# Side-chain swaps in an antibody Fv against a winged helix protein

The target was a winged helix DNA-binding domain-containing protein from Microbacteriaceae.

Target sequence: MTLAPQHPRHRLDDLLQNAVRFSIMAALDRATTLGFREVRDAVEITDSALSKQVSALEAAGYLSVGKSFAGKMPRTSLTMTTEGRSAWRSHLAALREIAGIPD

Starting Fv, numbered sequentially along each chain: VH: QVQLQESGAGLVKPSETLSLTCGVAGGSISGYYWSWIRQPPGKGLEWIGEINHSGSTYYNPSLKSRVTISVDTSKSQFSLKLSSVTAADTAVYYCARSGDGYDANGLFQYWGQGTLVTVSS VL: DIQMTQSPSILSASVGDRVTITCRASQSIDGYLAWYQQKPGKAPTLVIYDASYLQSGVPSRFSGTESGTEFTLTISSLQPDDFATYYCQQYYSTVFTFGQGTKLEIK

Computed backbone of the complex, before any changes:
């Protein structure tokens, strides 16, 4: 490797620099799958705001939107994808390096 | 802001078909469910059914045999037909849009002003 | 179908009073409960969604609670604008149903 490395801020994920999107990914990292309302309540935002952020993260491939059922009624579930988990871990690694926190 | 406006004949003869149109302005038809809800004079609210932009419908089982809801996305309109009407179908008819976000398709965030339809001979 | 039962049917109160309207679902609805306000000759307007969330533009004197299958709408200090009929509505099942309404009248 050459001796001119980039500063770790250049490895930060632009989508995950938004505090709300960061918080959504943090909640999904701690759980396999969460309901839409569970994430909304955990992140403390409106339904409309969460829908917008979910769309952005889904478009990036970081989460998938699925259905679970309460009886016959479908409910929206959110799952972090393999790509999303990789992006999350890379973002956190860059943040730790910027902050001087050992792995 | 999205605005909804009901239109159609206010007087319908018994056994005939009630027909109403809801015009949608200031917003997209896509991404929401669109409902018809009625209220007999001095009484409560009854959900009739819903439709989305693709024409997928779901009807109140109590009315399903007589109800057709349709959508015309090019005109930003959806409509109600209720066949074989009786005096019991006299009501104010509202159109309504579902709420924002996921799992909100039965949350009626926006309503039209309502139109009275009287069934009388 | 899920039945929604409101009480009382009529509530008489004065400006400044604290009032509570109750709605009971015939089965669990997981907080998928809305409250609407309707004034004579007007369409209903959304007040509360998801049992306890205040719709944008609704005064903070309105609040909603959930306990099991029982839901309440509370107005902490009545204003003249609050005299209306209130409806609860579940959107848990695919057939959406309303309570019969509570008319809030000036005493």

All structures and binding effects described here were predicted, and none was measured.

1. Our calculations indicated that heavy-chain G99A in CDR-H3 and light-chain T94D in CDR-L3 together favored complex formation. The starting Fv could not be placed reliably on the target, whereas this variant docked with light-chain D94 against target loop residues K72 and M73. Heavy-chain A99 made no lasting contact, though replacing glycine may have stiffened its loop. Either swap could have been responsible, and the variant became the reference for further changes.

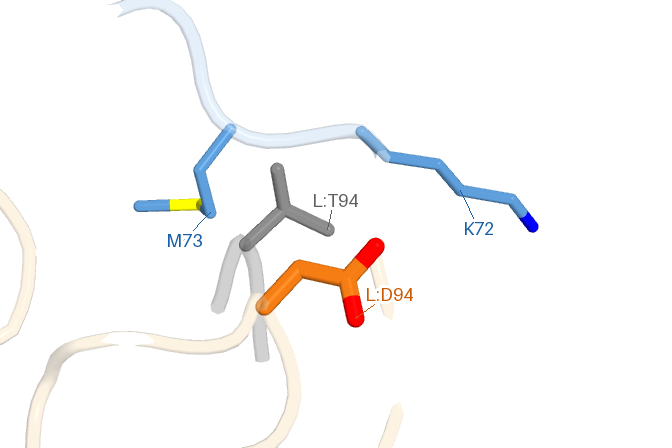
Light-chain T94D beside target K72 and M73, with the old side chain gray, the new one orange and target residues blue. Here and below, any dashes link polar atoms that lie close in one sampled model; the description keeps to bonds found in a majority of the models.

2. Heavy-chain D103V in CDR-H3 with light-chain G31E in CDR-L1 probably left the modelled Fv binding far less tightly. Heavy-chain D103 had rested on target strand residues R75 and T76, hydrogen-bonding to both the backbone and side chain of T76, while light-chain G31 only grazed target R37. No credible pose remained, plausibly because a valine side chain cannot make those bonds. The reference stood.

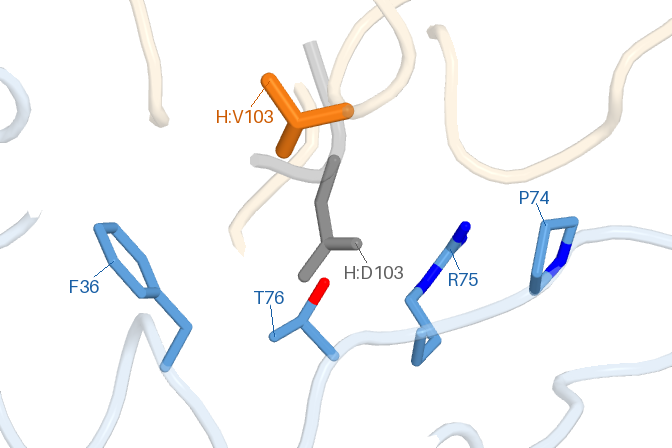
Heavy-chain D103V, overlaid on the earlier pose, with target F36, P74, R75 and T76.

3. With heavy-chain Y102M and D103W applied in CDR-H3, predicted binding was greatly reduced. The tyrosine had lain against target F36, S51 and T76, next to the aspartate's hydrogen bonds. Methionine removed a flat ring, and tryptophan put a bulky one where a small polar group had fitted. Either might explain why the Fv no longer docked reliably, and neither was kept.

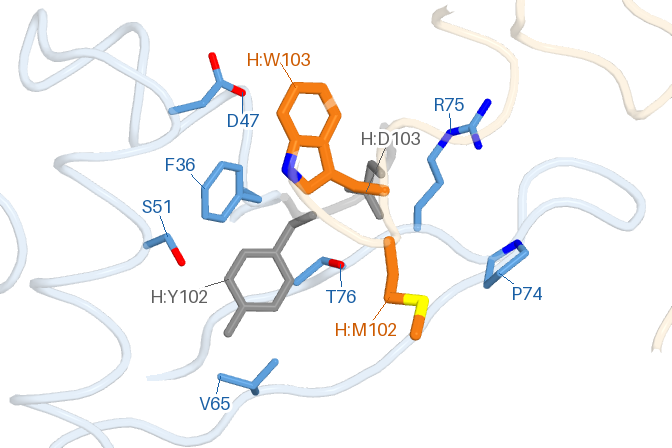
Heavy-chain Y102M and D103W, overlaid on the earlier pose, near target F36, S51, R75 and T76.

4. The calculations indicated that heavy-chain D100E in CDR-H3 and light-chain F96W in CDR-L3 strongly disfavored complex formation. Heavy-chain D100 had had no consistent partner, and light-chain F96 had only brushed target M73, so the contacts did not explain the loss of a defined pose. Both swaps enlarged a side chain and may have disturbed the loops themselves. Both were dropped.

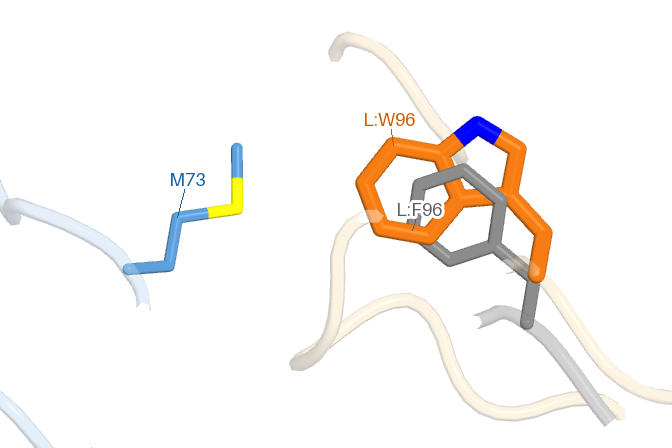
Light-chain F96W beside target M73.

5. Heavy-chain Y102L with light-chain Y32I in CDR-L1 was expected to leave the Fv binding much less tightly. Light-chain Y32 had contacted target R37 and R75 and hydrogen-bonded to the latter, while heavy-chain Y102 covered the patch around target F36. The branched replacements offered neither an aromatic face nor a hydroxyl, which may be why no convincing complex emerged. The reference was unchanged.

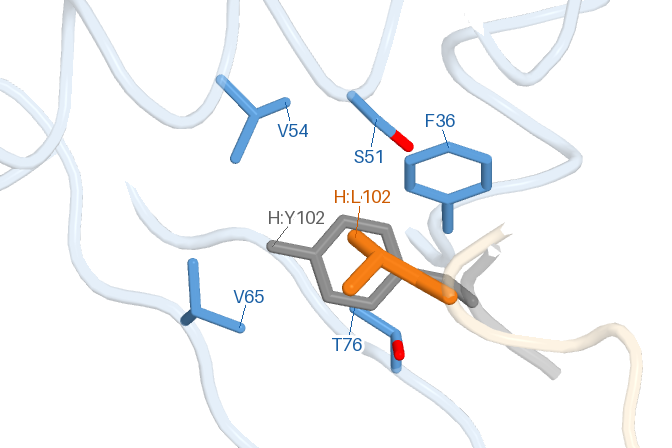
Heavy-chain Y102L among target F36, S51, V54, V65 and T76.

6. With heavy-chain G101W applied alone in CDR-H3, predicted binding was enhanced. Glycine had made no stable contact, whereas the indole lay across target helix residues F36, D47 and S48. Neighboring heavy-chain Y102 also reached target V54 and V65, although light-chain Y92 lost target A70 and light-chain D94 lost target K72. The broader packing by CDR-H3 apparently outweighed those losses, and this variant became the reference.

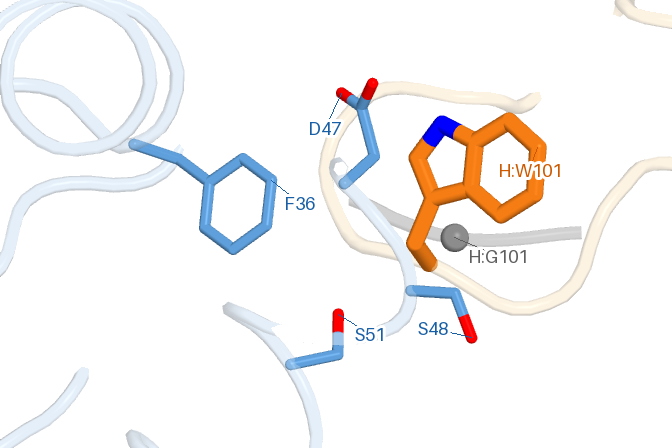
Heavy-chain G101W with target F36, D47, S48 and S51.

7. Our calculations indicated that heavy-chain W101F and D103E heavily disfavored the complex. Both swaps were conservative, yet the pose became indeterminate. Phenylalanine offered less surface to target F36, D47 and S48, and the extra methylene of glutamate may have carried the carboxylate past its hydrogen-bonding position at target T76. Their effects could not be separated, and the reference stayed.

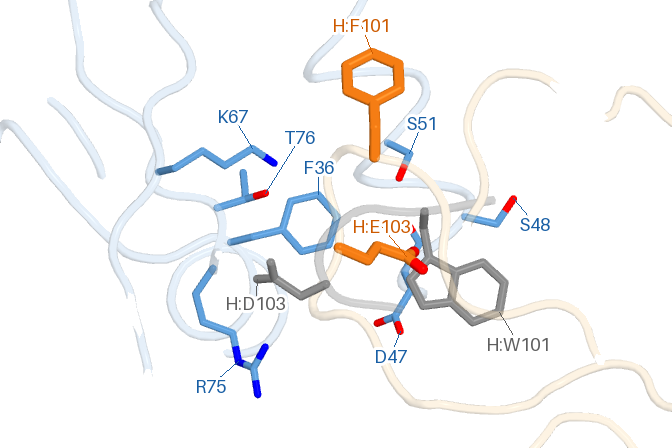
Heavy-chain W101F and D103E near target F36, D47, S48, R75 and T76.

8. Heavy-chain Y102S with light-chain Y92F in CDR-L3 probably left the modelled Fv binding far more weakly. Heavy-chain Y102 had spanned target F36, S51, V54, V65 and T76, a surface serine is too small to cover. Light-chain Y92 had bonded to target R75 through its own backbone, which phenylalanine could also offer. The serine was therefore the likelier reason that no reliable pose survived. Neither swap was retained.

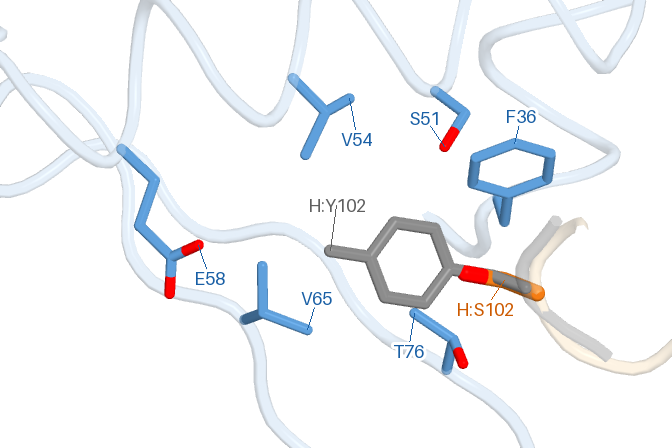
Heavy-chain Y102S among target F36, S51, V54, E58, V65 and T76.

9. With light-chain Y32Q and the light-chain framework swap Y49W applied, computed binding was sharply reduced. Light-chain Y49 had leaned on target D47 and hydrogen-bonded to it, a geometry tryptophan would struggle to copy. Glutamine in turn removed the ring that had lain against target R37 and R75. Either loss could have accounted for the uncertain docking, and the reference held.

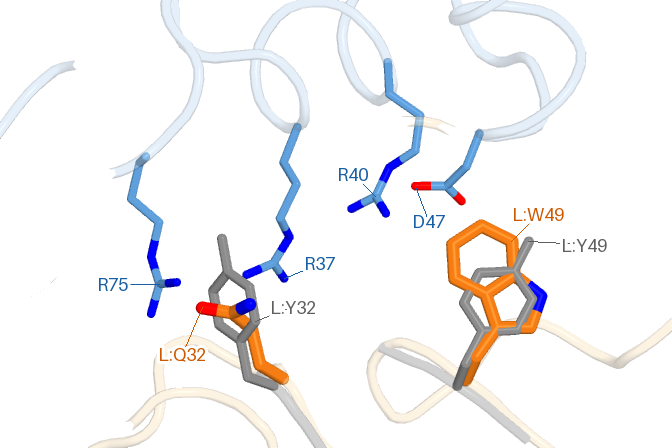
Light-chain Y32Q and Y49W, overlaid on the earlier pose, with target R37, R40, D47 and R75.

10. The calculations indicated that light-chain Y32W and S93F, the latter in CDR-L3, disfavored complex formation. Tryptophan kept the packing against target R37 and R75 but lost the hydrogen bond to R75, while phenylalanine, like serine, scarcely reached target M73. This suggested that an aromatic ring at light-chain 32 supported the pose and that the tyrosine hydroxyl added something further, though the second swap clouded the comparison. The variant was set aside.

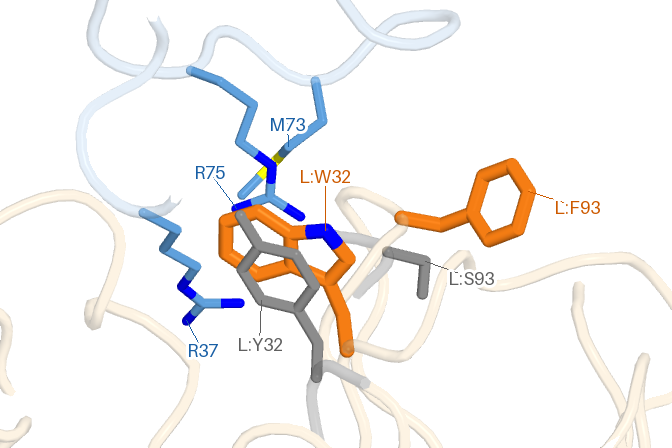
Light-chain Y32W and S93F with target R37, M73 and R75.

11. With heavy-chain Y58R in CDR-H2 and heavy-chain N105E in CDR-H3 applied, predicted binding was enhanced. Neither original residue had held a steady contact. The glutamate now lay against target M73, and the arginine just reached the same methionine. Neither formed a salt bridge with the target, so added packing around this loop was a plausible, if thin, explanation. Both swaps entered the reference.

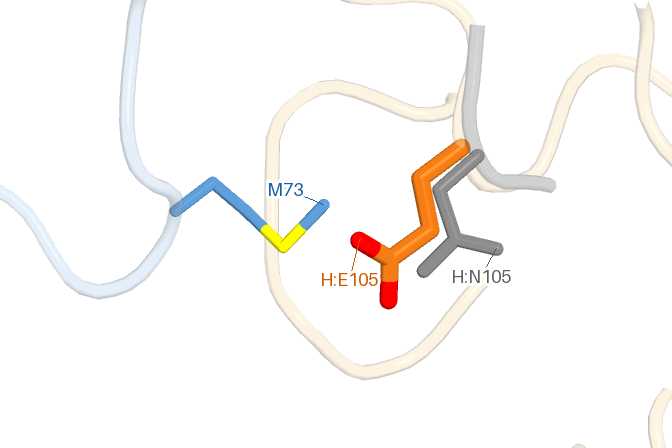
Heavy-chain N105E beside target M73.

12. The heavy-chain reversions W101G and E105N were expected to leave the Fv binding far less tightly. Glycine gave up target F36, D47 and S48, heavy-chain Y102 lost target V54 and V65, and light-chain Y49 lost its hydrogen bond to target D47. Asparagine still contacted target M73, which pointed to the missing indole as the main cost and suggested that it also helped seat other residues. The reference kept heavy-chain W101 and E105.

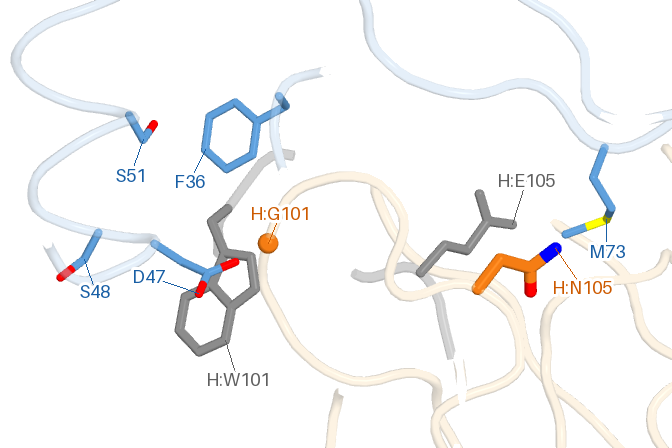
Heavy-chain W101G and E105N with target F36, D47, S48, S51 and M73.

13. Our calculations indicated that heavy-chain D100Q with light-chain Y53D in CDR-L2 strongly disfavored complex formation. The tyrosine had rested on target R40 and hydrogen-bonded to target D41. Its replacement did neither and brought a negative charge close to target D47, a likely source of repulsion. Light-chain Y49 also lost target D47, and heavy-chain W101 lost target F36. Heavy-chain position 100 made only glancing contacts before and after. Both swaps were discarded.

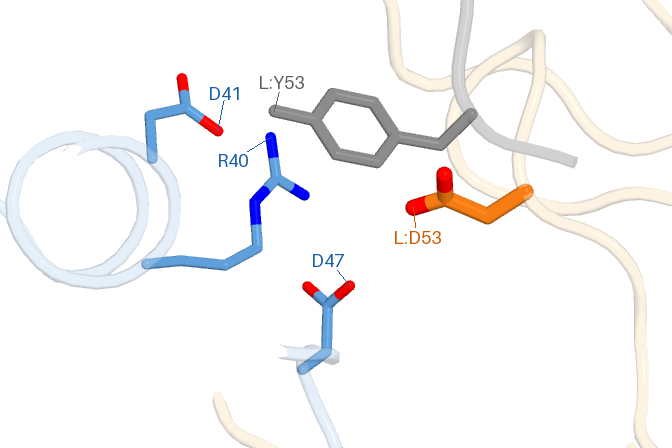
Light-chain Y53D with target R40, D41 and D47.

14. Heavy-chain D103N with light-chain F96P probably left the modelled Fv binding much more weakly. Asparagine preserved the aspartate's size but removed its charge beside target R75 and changed one acceptor to a donor near target T76. Proline removed a ring that by now lay against target M73, and may have distorted CDR-L3. With no dependable pose, the blame could not be divided, and the reference remained.

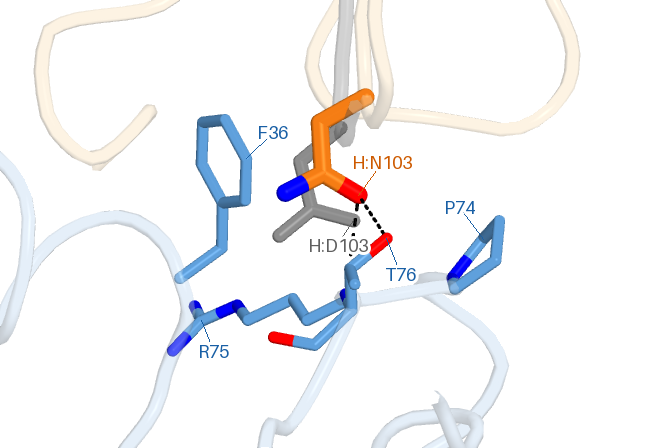
Heavy-chain D103N with target F36, P74, R75 and T76.

15. With light-chain Y91Q applied alone in CDR-L3, predicted binding was roughly maintained. Tyrosine had only skimmed target R75, whereas glutamine hydrogen-bonded to it through its own backbone, and light-chain Y92 regained target A70. The ring thus seemed dispensable, but the new contacts brought no clear benefit, and the swap was not carried forward.

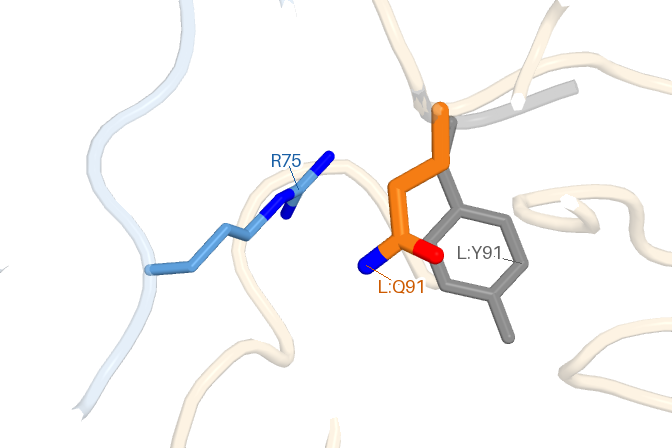
Light-chain Y91Q beside target R75.

16. The calculations indicated that light-chain Y91M and Y92E favored complex formation. The backbone hydrogen bond to target R75 moved from light-chain position 92 to 91, and the new glutamate formed a salt bridge with that arginine. Light-chain D30 gained another with target R37. Since glutamine at light-chain 91 had made the same backbone bond without benefit, the charge pairs were the likelier source of the gain, though methionine may have contributed. This variant became the reference.

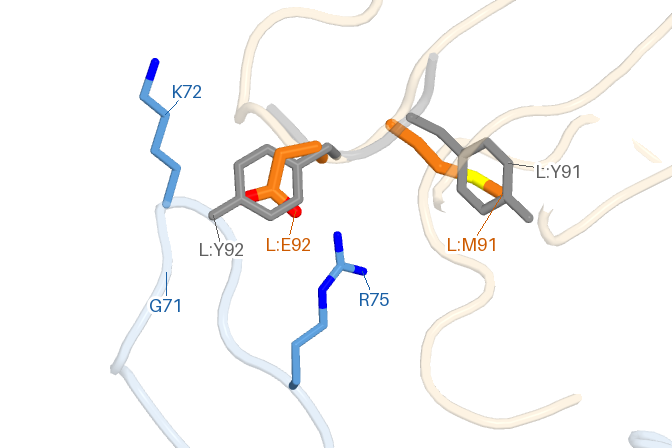
Light-chain Y91M and Y92E with target G71, K72 and R75.

17. Heavy-chain W101A alone was expected to leave the Fv binding far less tightly. A methyl group could not span target F36, D47 and S48 as the indole had, and the Fv lost its defined placement. This single swap showed that the modelled interface still depended on the tryptophan, even after the light-chain gains. The reference retained it.

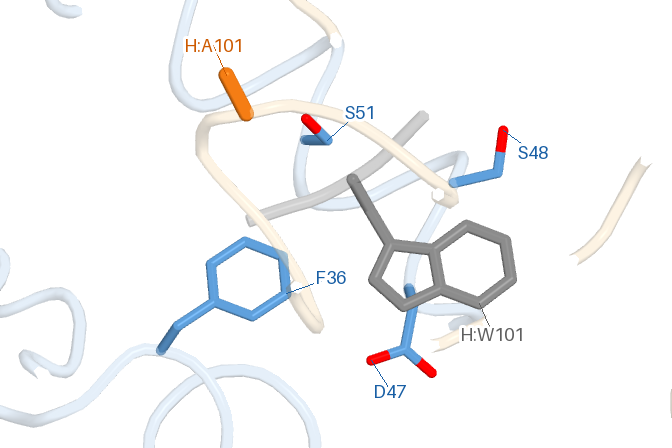
Heavy-chain W101A, overlaid on the earlier pose, with target F36, D47, S48 and S51.

18. With heavy-chain W101F and light-chain E92Y applied, computed binding was reduced. Phenylalanine kept target D47 but lost F36 and S48, and the salt bridges to target R75 and R37 both disappeared. The restored tyrosine contacted target A70 and G71 and bonded to the G71 backbone, while target R37 gained a hydrogen bond from light-chain Y32 and packing from light-chain D50. These evidently did not compensate, and the reference stood. That a pose survived with phenylalanine hinted that heavy-chain D103E had hurt variant 7, although the backgrounds differed.

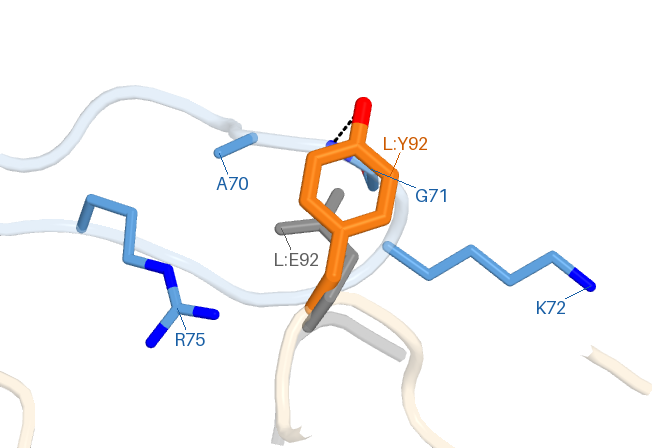
Light-chain E92Y with target A70, G71, K72 and R75.

The best design overall was variant 16, carrying heavy-chain Y58R, G99A, G101W and N105E with light-chain Y91M, Y92E and T94D. Its predicted binding was far better than that of the starting Fv, and its interface was modelled with moderate confidence.

Final sequence: VH: QVQLQESGAGLVKPSETLSLTCGVAGGSISGYYWSWIRQPPGKGLEWIGEINHSGSTRYNPSLKSRVTISVDTSKSQFSLKLSSVTAADTAVYYCARSADWYDAEGLFQYWGQGTLVTVSS VL: DIQMTQSPSILSASVGDRVTITCRASQSIDGYLAWYQQKPGKAPTLVIYDASYLQSGVPSRFSGTESGTEFTLTISSLQPDDFATYYCQQMESDVFTFGQGTKLEIK

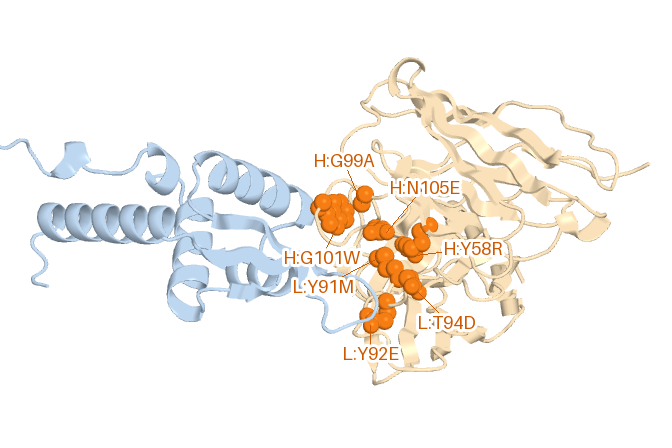
The whole final complex, with the target pale blue, the binder pale orange and side chains that differ from the start as orange spheres.

Against this target, the predictions favored a CDR-H3 with two large aromatics followed by a short acid. Heavy-chain W101 covered target F36, D47 and S48, heavy-chain Y102 filled the adjoining patch out to target V54 and V65, and heavy-chain D103 hydrogen-bonded to the strand at target T76. The evidence was cleanest for the tryptophan, since its two neighbors were only changed in paired swaps.

On the light chain, the predictions favored tyrosines at 32, 49 and 53, combining packing with hydrogen bonds to target R75, D47 and D41, respectively. Acids suited positions facing arginines, with light-chain D30, D50 and E92 pairing with target R37, R40 and R75, although light-chain D50 also sat near the like charge of target D47. Heavy-chain E105 and light-chain F96 packed against target M73, while light-chain 91 bonded through its backbone and needed no ring.

The predictions argued against shrinking heavy-chain 101 or 102, replacing heavy-chain D103 even with glutamate or asparagine, giving up the three light-chain tyrosines, or adding negative charge near target D47.